Designing a minibinder against a YokE-like PH domain protein

The target is a YokE-like PH domain-containing protein from Chloroflexota, and the sequence used here may be a single domain of it. The binding site lies mainly along its C-terminal helix, where exposed leucines and an isoleucine sit among serines and charged side chains.

Target sequence: MDSIPVRFPEIYQGLADAEGVLRISSDALTLEYQVKDNLIGVVKSGVSTAVIPFDHIDEVDFRSKFLWTSLNIRVDSMQIVGDVPGAKQGAIKLKIPRRYKREAAEIAHEASIRSSQSKLDRLEGDADAL

The starting binder has 81 residues, forming two helices joined by a long acidic loop. All structures and binding effects described here are computed predictions, and none has been measured.

Starting sequence: PPSLAEIYKILMKLLEEYRNNFKKKDYERRFRRARGGDDDDDDDDDDDDADDGHEDVELIYLIGRLIRLIIRVAAAAAAAA

Structure prediction before any mutation:
């Protein structure tokens, strides 16, 4: 599974909704999303994209409850996620439909692995220079 | 030069992930779904992603690499002292 649908919780105090797709590739998580205005109910045109390289991911936390599944992604730079709705202090929270729970868990696990691999490759290179 | 603090932080994170996977798999093996050991405990991560969590070869491999890296850096520091 290379992508899953996502929603963003609690943006603009409920005045807007955001939905999108979280995709995993060999070197990054990509979040493609669209924000729509709740006042008129017209979907805003324009898709925004945030690319999160694995080397910049600090944590991917997957949680599943009775009614919803969530994915928390923490990064080491606000510049990477600065335009993502609801992003605070380098953290993004996403809600996942329960029917995609398994795929979301797989993406979260793989992202954690690839993040650790990327950082370890760098650290080993540093050690080899000793 | 690599930061031992960063290396240790990554290792502790991976060990915790490994422990959590192992606890879940051990519990589910004792209570396979057909024997009432379904994951109906309503815990927060009721998935079983085909679970091969204790067969998570990549996780074990990364932990091993980190341990070797710690040993390399510690040995280099001891030789310099």
């Amino acid at each position: 599974m290379d992508s899953i649908p996502v929603r963003f919780p609690e943006i603009y105090q409920g005045l807007a909704d955001a939905e999108g797709v979280l995709r995993i590739s060999s070197d990054a998580l990509t979040l493609e999303y669209q924000v729509k205005d709740n006042l008129i109910g017209v979907v805003k045109s324009g898709v925004s994209t945030a690319v999160i390289p694995f080397d910049h991911i600090d944590e991917v936390d997957f949680r599943s409850k009775f009614l919803w599944t969530s994915l928390n992604i923490r990064v080491d730079s606000m510049q990477i996620v600065g335009d993502v709705p609801g992003a605070k202090q380098g953290a993004i929270k996403l809600k996942i439909p329960r029917r995609y729970k398994r795929e979301a868990a797989e993406i979260a696990h793989e992202a954690s692995i690839r993040s650790s691999q990327s950082k370890l490759d760098r650290l080993e290179g540093d050690a080899d220079a000793l | 030069p690599p930061s031992l603090a960063e290396i240790y932080k990554i290792l502790m994170k991976l060990l915790e992930e490994y422990r959590n996977n192992f606890k879940k798999k051990d519990y589910e093996r004792r209570f396979r779904r057909a024997r009432g050991g379904d994951d109906d405990d309503d815990d927060d991560d009721d998935d079983d992603d085909a679970d091969d969590g204790h067969e998570d070869v990549e996780l074990i491999y990364l932990i091993g690499r980190l341990i070797r890296l710690i040993i390399r850096v510690a040995a280099a520091a001891a030789a310099a002292a």

At the start, binder I7, I10 and L14 on the first helix and L59, L62, L66 and L69 on the second lie against the target helix, flanked by polar contacts. Each candidate is made from the current lead, the best design so far, and compared with it.

The first candidate carries K13D and E17Q, both on the first helix. Binder K13 grazes target D58, S112 and S116, while E17 hydrogen-bonds to target S112. The variant is predicted to lose affinity, so the starting design remains the lead. It has no reliable bound structure to inspect. Disturbed polar contacts around the serines may be responsible, but the two mutations cannot be separated.

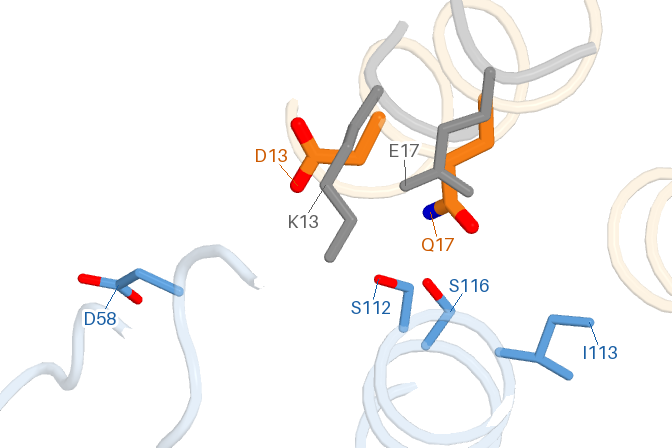
Binder K13D and E17Q beside target D58, S112, I113 and S116, with old side chains in gray, new ones in orange and target residues in blue. Dashes in these pictures mark polar contacts in a single prediction; only those that persist from model to model count as bonds in the text.

E58R reverses a charge on the second helix, where binder E58 sits close to the similarly negative target E110. The mutation seems to enhance predicted affinity, and this candidate becomes the current lead. R58 forms a salt bridge with E110. Binder P1 also comes to rest on target L130, and binder E55 gains a hydrogen bond to target H109, although it now lies near E110 itself. Relief of the repulsion at position 58 is a likely reason for the gain, and the new bridge may add to it.

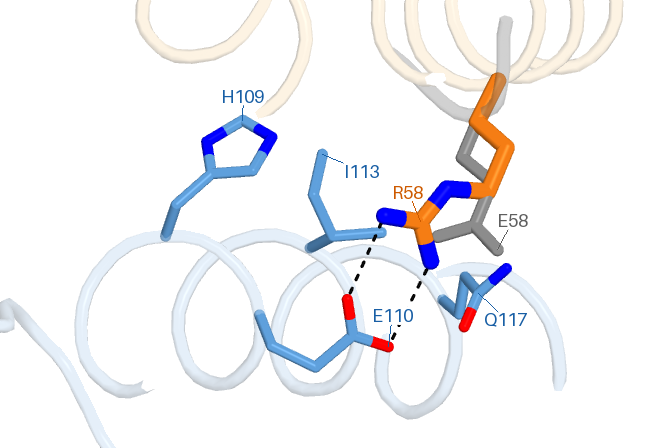
Binder E58R with target H109, E110, I113 and Q117.

R58L and L69R both fall on the second helix. Binder R58 pairs with target E110, and L69 lies against target L123 and E124. Swap these in and the binder is predicted to end up far weaker, so neither is kept. No dependable binding arrangement emerges. Putting a charged arginine against a target leucine plausibly spoils hydrophobic packing, though the mutation at 58 could contribute.

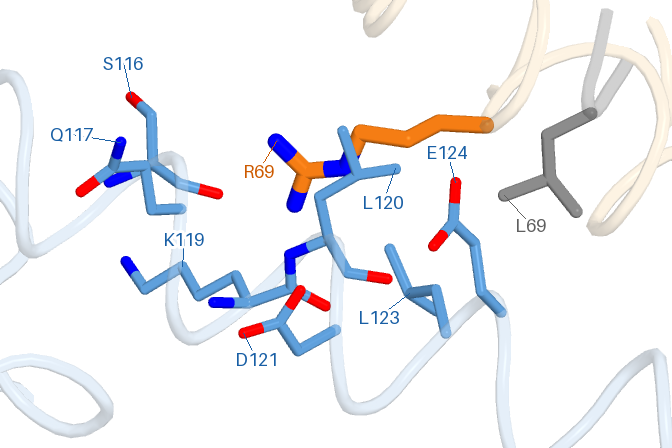
Binder L69R, overlaid on the earlier design's pose, with target residues including L120, L123 and E124.

The next candidate combines P1M, E55N and R58A. Binder P1, at the N-terminus, touches target L130. Loop residue E55 hydrogen-bonds to target H109 and sits near target E110, the partner of R58. The computed effect on binding is detrimental, and the lead is unchanged. M1 still touches L130, N55 keeps the hydrogen bond, and A58 rests on target I113. The lost salt bridge is the most visible cost, but with the other mutations present it cannot be singled out as the cause.

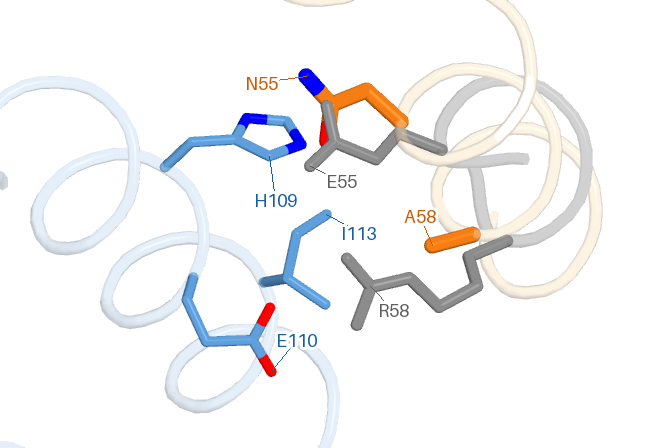
Binder E55N and R58A near target H109, E110 and I113.

A variant with I10L and Y61T is built from the current lead. Binder I10, on the first helix, contacts target K119, whereas Y61, on the second, has no lasting contact with the target. The variant is predicted to be the stronger binder, and both mutations carry forward. L10 reaches target S116 and L120 as well as K119, and binder R58 adds contact with target I113. Meanwhile, binder L14 loosens from S116 and E55 loses its hydrogen bond to target H109. Leucine branches farther from the backbone than isoleucine and favors helices, so it may fit this patch better, although a contribution from Y61T is possible.

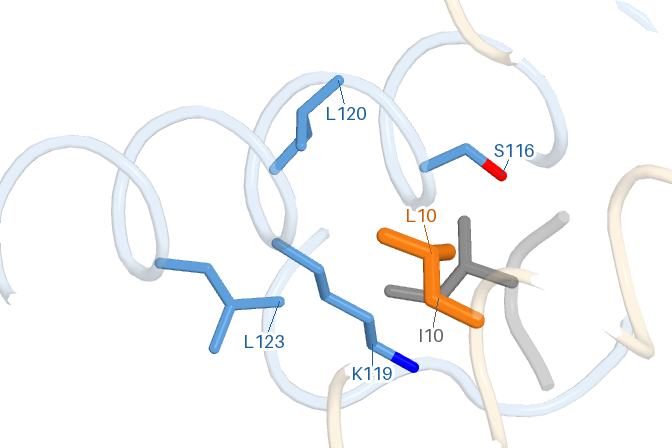
Binder I10L among target S116, K119, L120 and L123.

A77I enlarges a residue near the end of the binder's second helix that does not engage the target. The variant is expected to keep about the affinity of the current lead and is not adopted. I77 finds no partner either, which probably explains why the extra hydrophobic surface adds nothing.

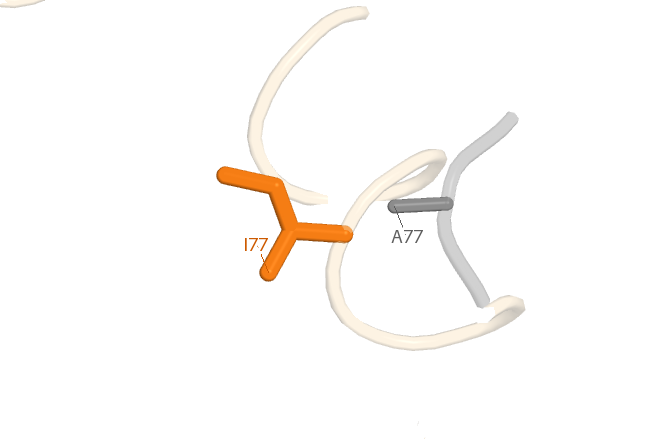
Binder A77I, with no target residue close enough to draw.

L10F, D45Q and L66I come together. Binder L10 sits against target S116, K119 and L120, L66 meets that same L120 from the second helix, and D45 is a loop residue with no regular partner. The combination seems to diminish predicted affinity sharply and is dropped. The complex cannot be modelled with confidence. A bulky ring at 10 and a beta-branched side chain at 66 could each upset the fit around L120.

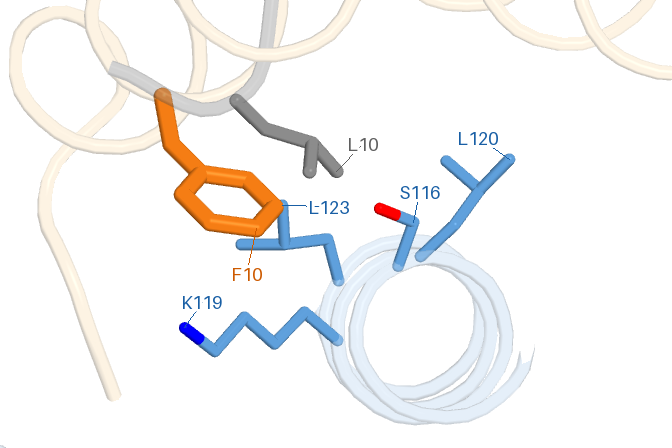
Binder L10F, overlaid on the earlier design's pose, with target S116, K119, L120 and L123.

F31R replaces an aromatic residue on the binder's first helix that makes no sustained target contact. With it swapped in, the design is predicted to bind much like the current lead, which stays. R31 is also unengaged, suggesting that this position has little bearing on the interface.

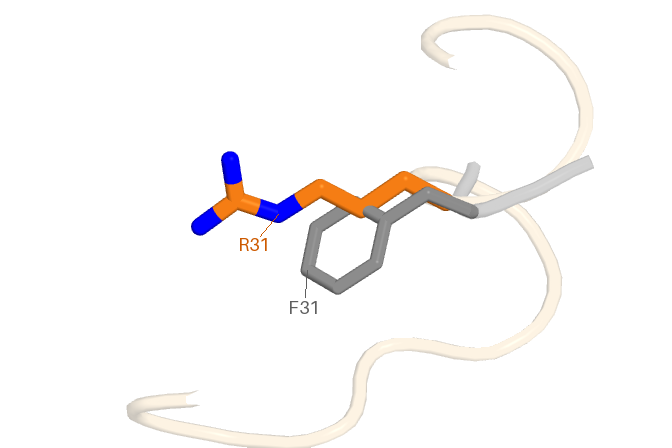
Binder F31R, with no target residue in drawing range.

D47R reverses a charge in the binder's acidic loop, where D47 has no stable partner on the target. The modelled effect on binding is neutral, and the mutation is left out. R47 forms no lasting contact, so a positive charge here apparently gains nothing from the target's many acidic residues.

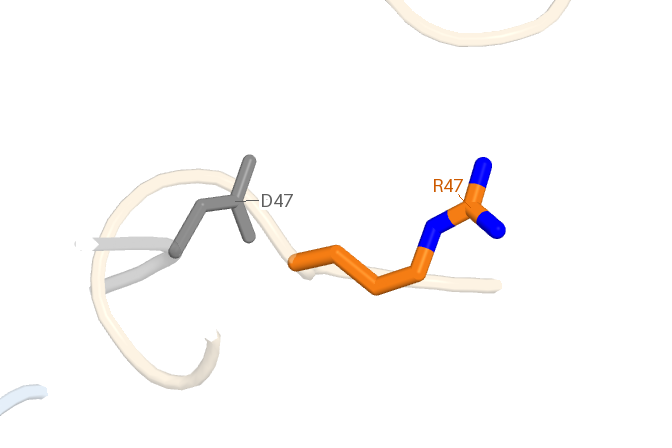
Binder D47R, with no target residue near enough to show.

Another candidate adds P2N and D43E to the current lead. Binder P2 nestles against target L123, D126 and A127, while loop residue D43 is unengaged. This variant is the weaker binder in the prediction and is set aside. Neither new residue holds a target contact, and the binder shifts position. The compact proline ring probably helps seat the N-terminus at the end of the target helix in a way that polar asparagine does not, though P2N is not tested alone.

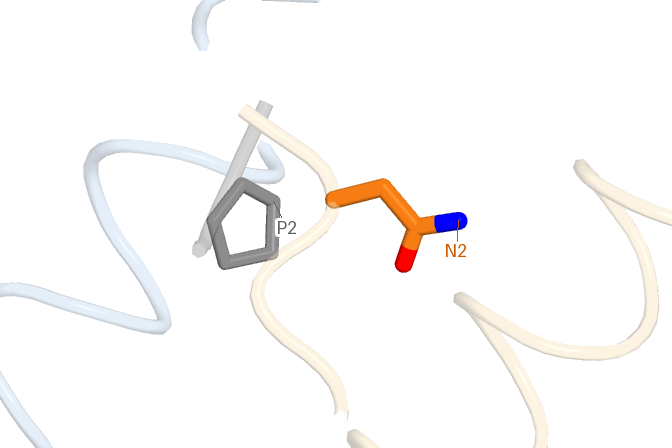
Binder P2N, with the old binder overlaid on the new pose and no target residue close enough to draw.

P1G, D45L and R58A are tried together. Binder P1 only brushes target D126 and L130, D45 has no regular partner, and R58 bridges to target E110 while leaning on I113. The variant is predicted to keep roughly the affinity of the current lead and does not replace it. G1 brushes the same residues, L45 stays free, and A58 retains the I113 contact. The salt bridge thus looks dispensable in this setting, which suggests that E58R helps largely by removing an unfavorable negative charge.

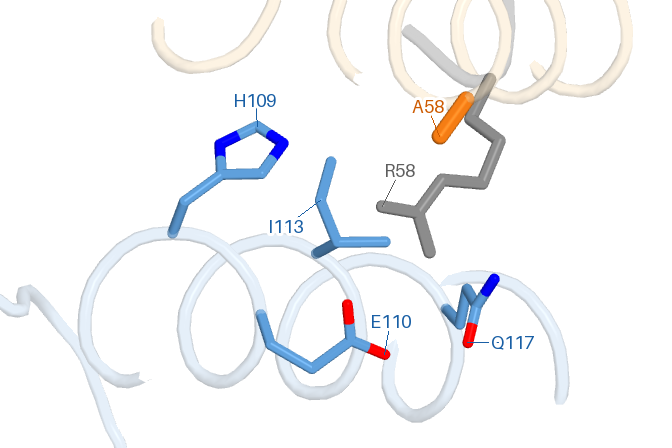
Binder R58A with target H109, E110, I113 and Q117.

E6T and L10F both alter the first helix. Binder E6 forms a salt bridge with target R122 and touches L123, and L10 covers target S116, K119 and L120. The pair seems to diminish computed affinity greatly and is discarded. T6 loses both contacts, while F10 keeps the leucine's partners and adds L123. The binder shifts, separating its I7 from L123 and its K9 from a salt bridge with target D58. Binder K13 moves its hydrogen bond from S116 to the backbone of target D58, and binder L62 picks up S116. The larger ring may displace its neighbors even as it touches more of the target, and the missing R122 bridge may compound the damage.

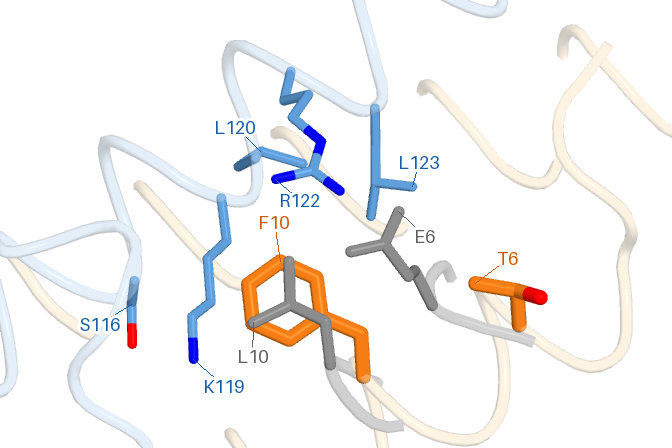
Binder E6T and L10F with target S116, K119, L120, R122 and L123.

E6K and R65N change a charged residue on each helix. Binder E6 pairs with target R122, while R65 lies across target L120 and bridges to D121 and E124. With both swapped in, the binder is expected to end up much weaker, and the lead stands. No trustworthy bound structure results. Lysine at 6 would face a like charge, and asparagine at 65 is short and neutral, so either or both could account for the loss.

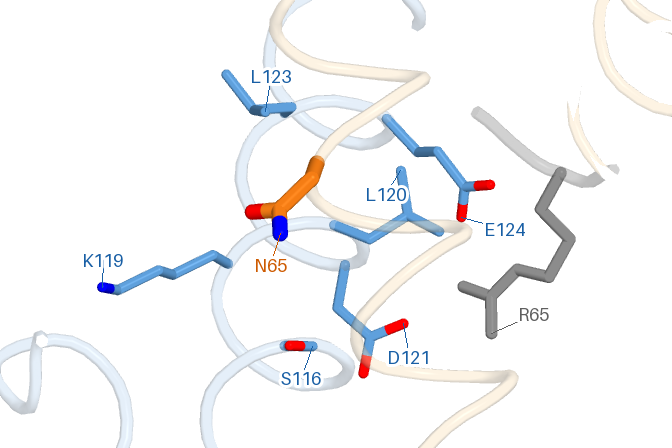
Binder R65N, overlaid on the earlier design's pose, with target residues including L120, D121 and E124.

S3L, D46E and A50L all lie outside the binder's helices. S3 lightly touches target L123, and D46 and A50 have no persistent contacts. The predicted effect on binding is detrimental, so none is retained. L3 reaches target A127, L50 meets target R102, and E46 remains free, but binder P2 loses its hold on target D126 and A127. The leucine at 3 may compete with the proline for the same surface.

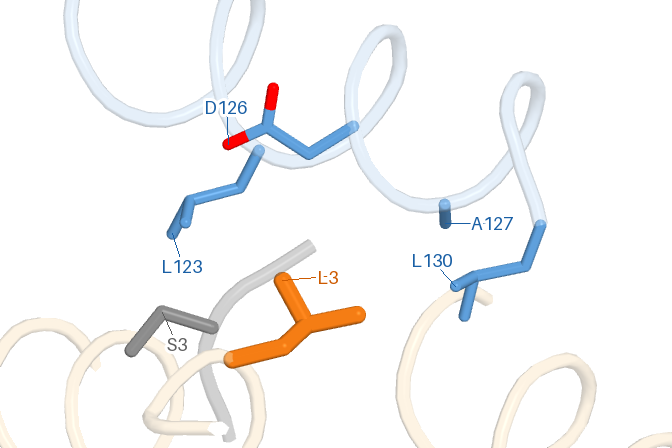
Binder S3L beside target L123, D126, A127 and L130.

The N21Q, D49E and A77I variant is built next. Binder N21, on the first helix, and A77, on the second, do not engage the target, while loop residue D49 grazes target R102 and A105. The variant is modelled as the stronger binder and becomes the current lead with all three mutations. None of the new side chains makes a lasting target contact, so the contacts do not explain the gain. A77I is neutral alone, which points to the other mutations or to the combination.

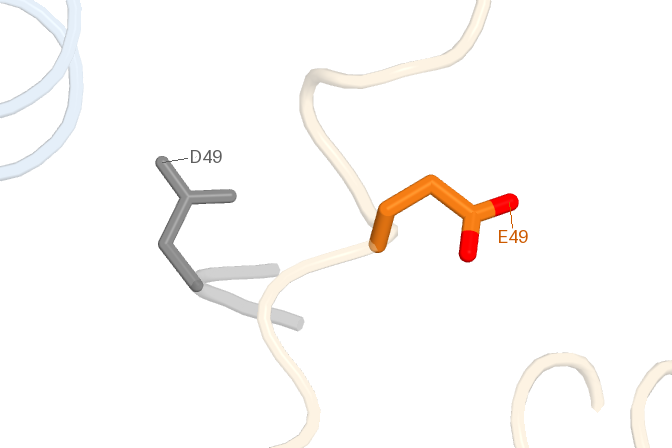
Binder D49E, with the old binder overlaid on the new pose and no target residue in drawing range.

E28I and D48Q remove negative charges from the binder's first helix and loop, at positions without regular target partners. The variant is expected to match the affinity of the current lead and is not carried forward. Neither replacement engages the target, so these charges appear to matter little for binding.

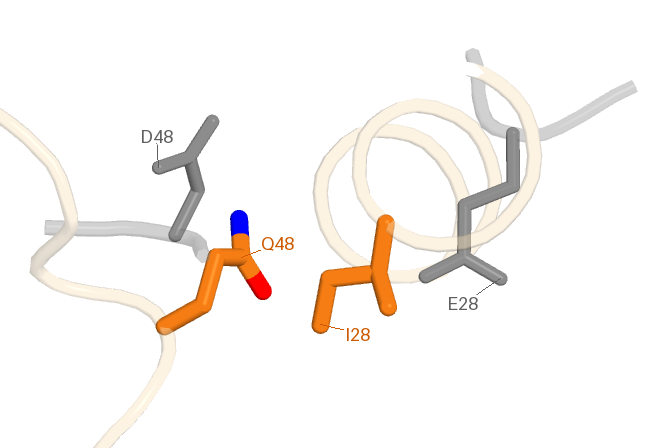
Binder E28I and D48Q, with no target residue near enough to show.

Y27R changes another first-helix residue with no sustained target contact. It seems to leave predicted affinity intact, and the lead stays as it is. R27 finds no partner. Binder D47 does gain a salt bridge with target K101, but an exposed pair formed by a presumably flexible loop may be worth little.

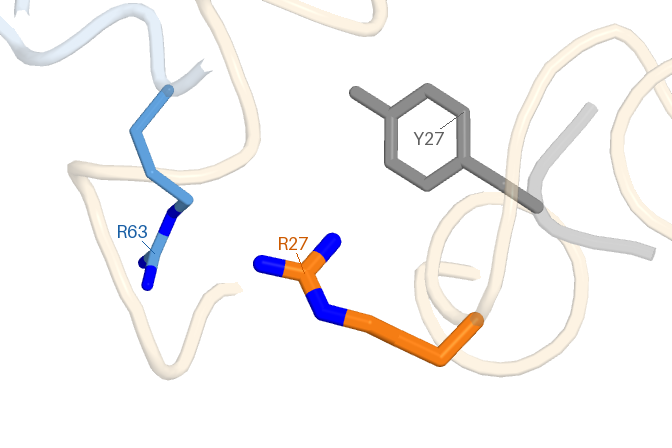
Binder Y27R and target R63, with the old binder overlaid on the new pose.

I7L and R65K each keep the side chain's chemical class. Binder I7 rests on target L123, and R65 contacts target L120, D121 and E124. Swap them in and the binder comes out weaker in the prediction, so neither is adopted. L7 still meets L123 and K65 still lies on L120, but the bridges to D121 and E124 disappear. Binder K9 also loses its bridge to target D58, while binder L14 regains target S116. Lysine probably cannot span the acidic pair as arginine's longer, forked side chain does, though I7L may share the blame.

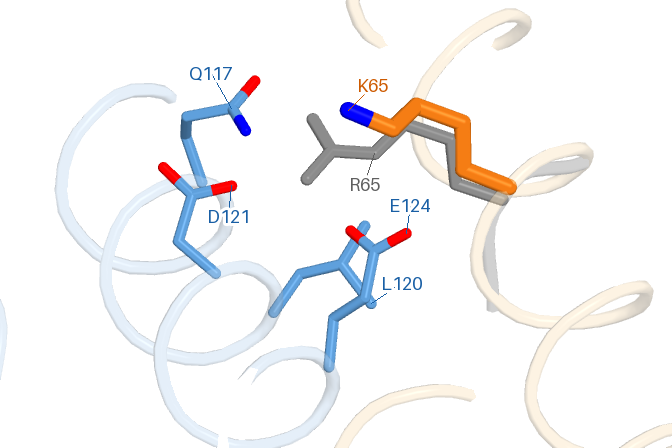
Binder R65K with target Q117, L120, D121 and E124.

L14I, R68A and R72Q involve both helices. Binder L14 skims target S116, R68 has no stable partner, and R72 forms a salt bridge with target D128. The computed effect on binding is severely detrimental, and the candidate is dropped. Its placement on the target is too uncertain to read contacts from. Losing the D128 bridge is a plausible cause, but the other mutations could also disturb the binder's own fold.

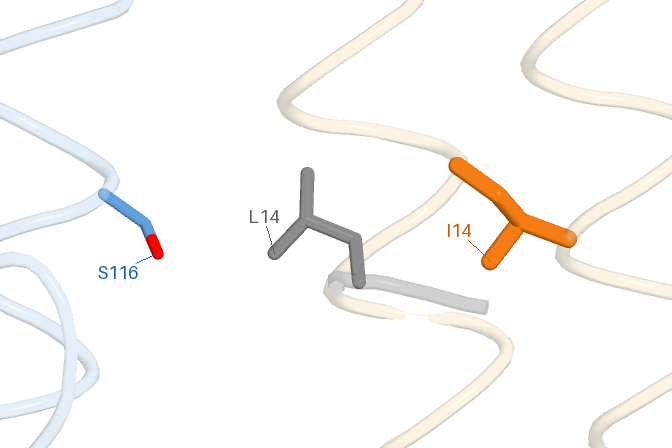
Binder L14I, overlaid on the earlier design's pose, near target S116.

The best design overall carries I10L, N21Q, D49E, E58R, Y61T and A77I. It is predicted to bind far better than the starting design, and its interface is modelled with confidence.

Final sequence: PPSLAEIYKLLMKLLEEYRNQFKKKDYERRFRRARGGDDDDDDDDDDDEADDGHEDVRLITLIGRLIRLIIRVAAAIAAAA

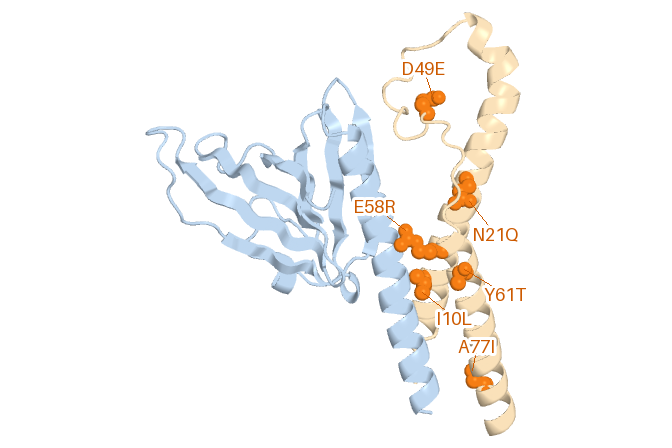
The whole final complex, with the target in pale blue, the binder in pale orange and side chains that differ from the start as orange spheres.

For this target, the predictions favor aliphatic side chains along the C-terminal helix. Binder L10 and L66 cover target L120, binder I7 and L69 cover target L123, and binder L62 meets target Q117. A proline at binder position 2 rests on target D126, A127 and L130. Candidates that put phenylalanine at 10 or arginine at 69, or that replace or dislodge the proline, all have lower predicted affinity, although each also carries other mutations.

Around that core, the predictions favor complementary charges: binder E6 against target R122, binder R65 against target D121 and E124, and binder R72 against target D128. Arginine appears preferable to lysine at 65. At binder position 58, avoiding an acid beside target E110 seems more important than keeping a salt bridge. The final model also pairs binder K9 and D46 with target D58 and K101, and has hydrogen bonds from binder K13 and E17 to target S116 and S112. Mutations away from the interface are mostly neutral in the predictions, and added contacts are best avoided when they displace the established packing and charge pairs.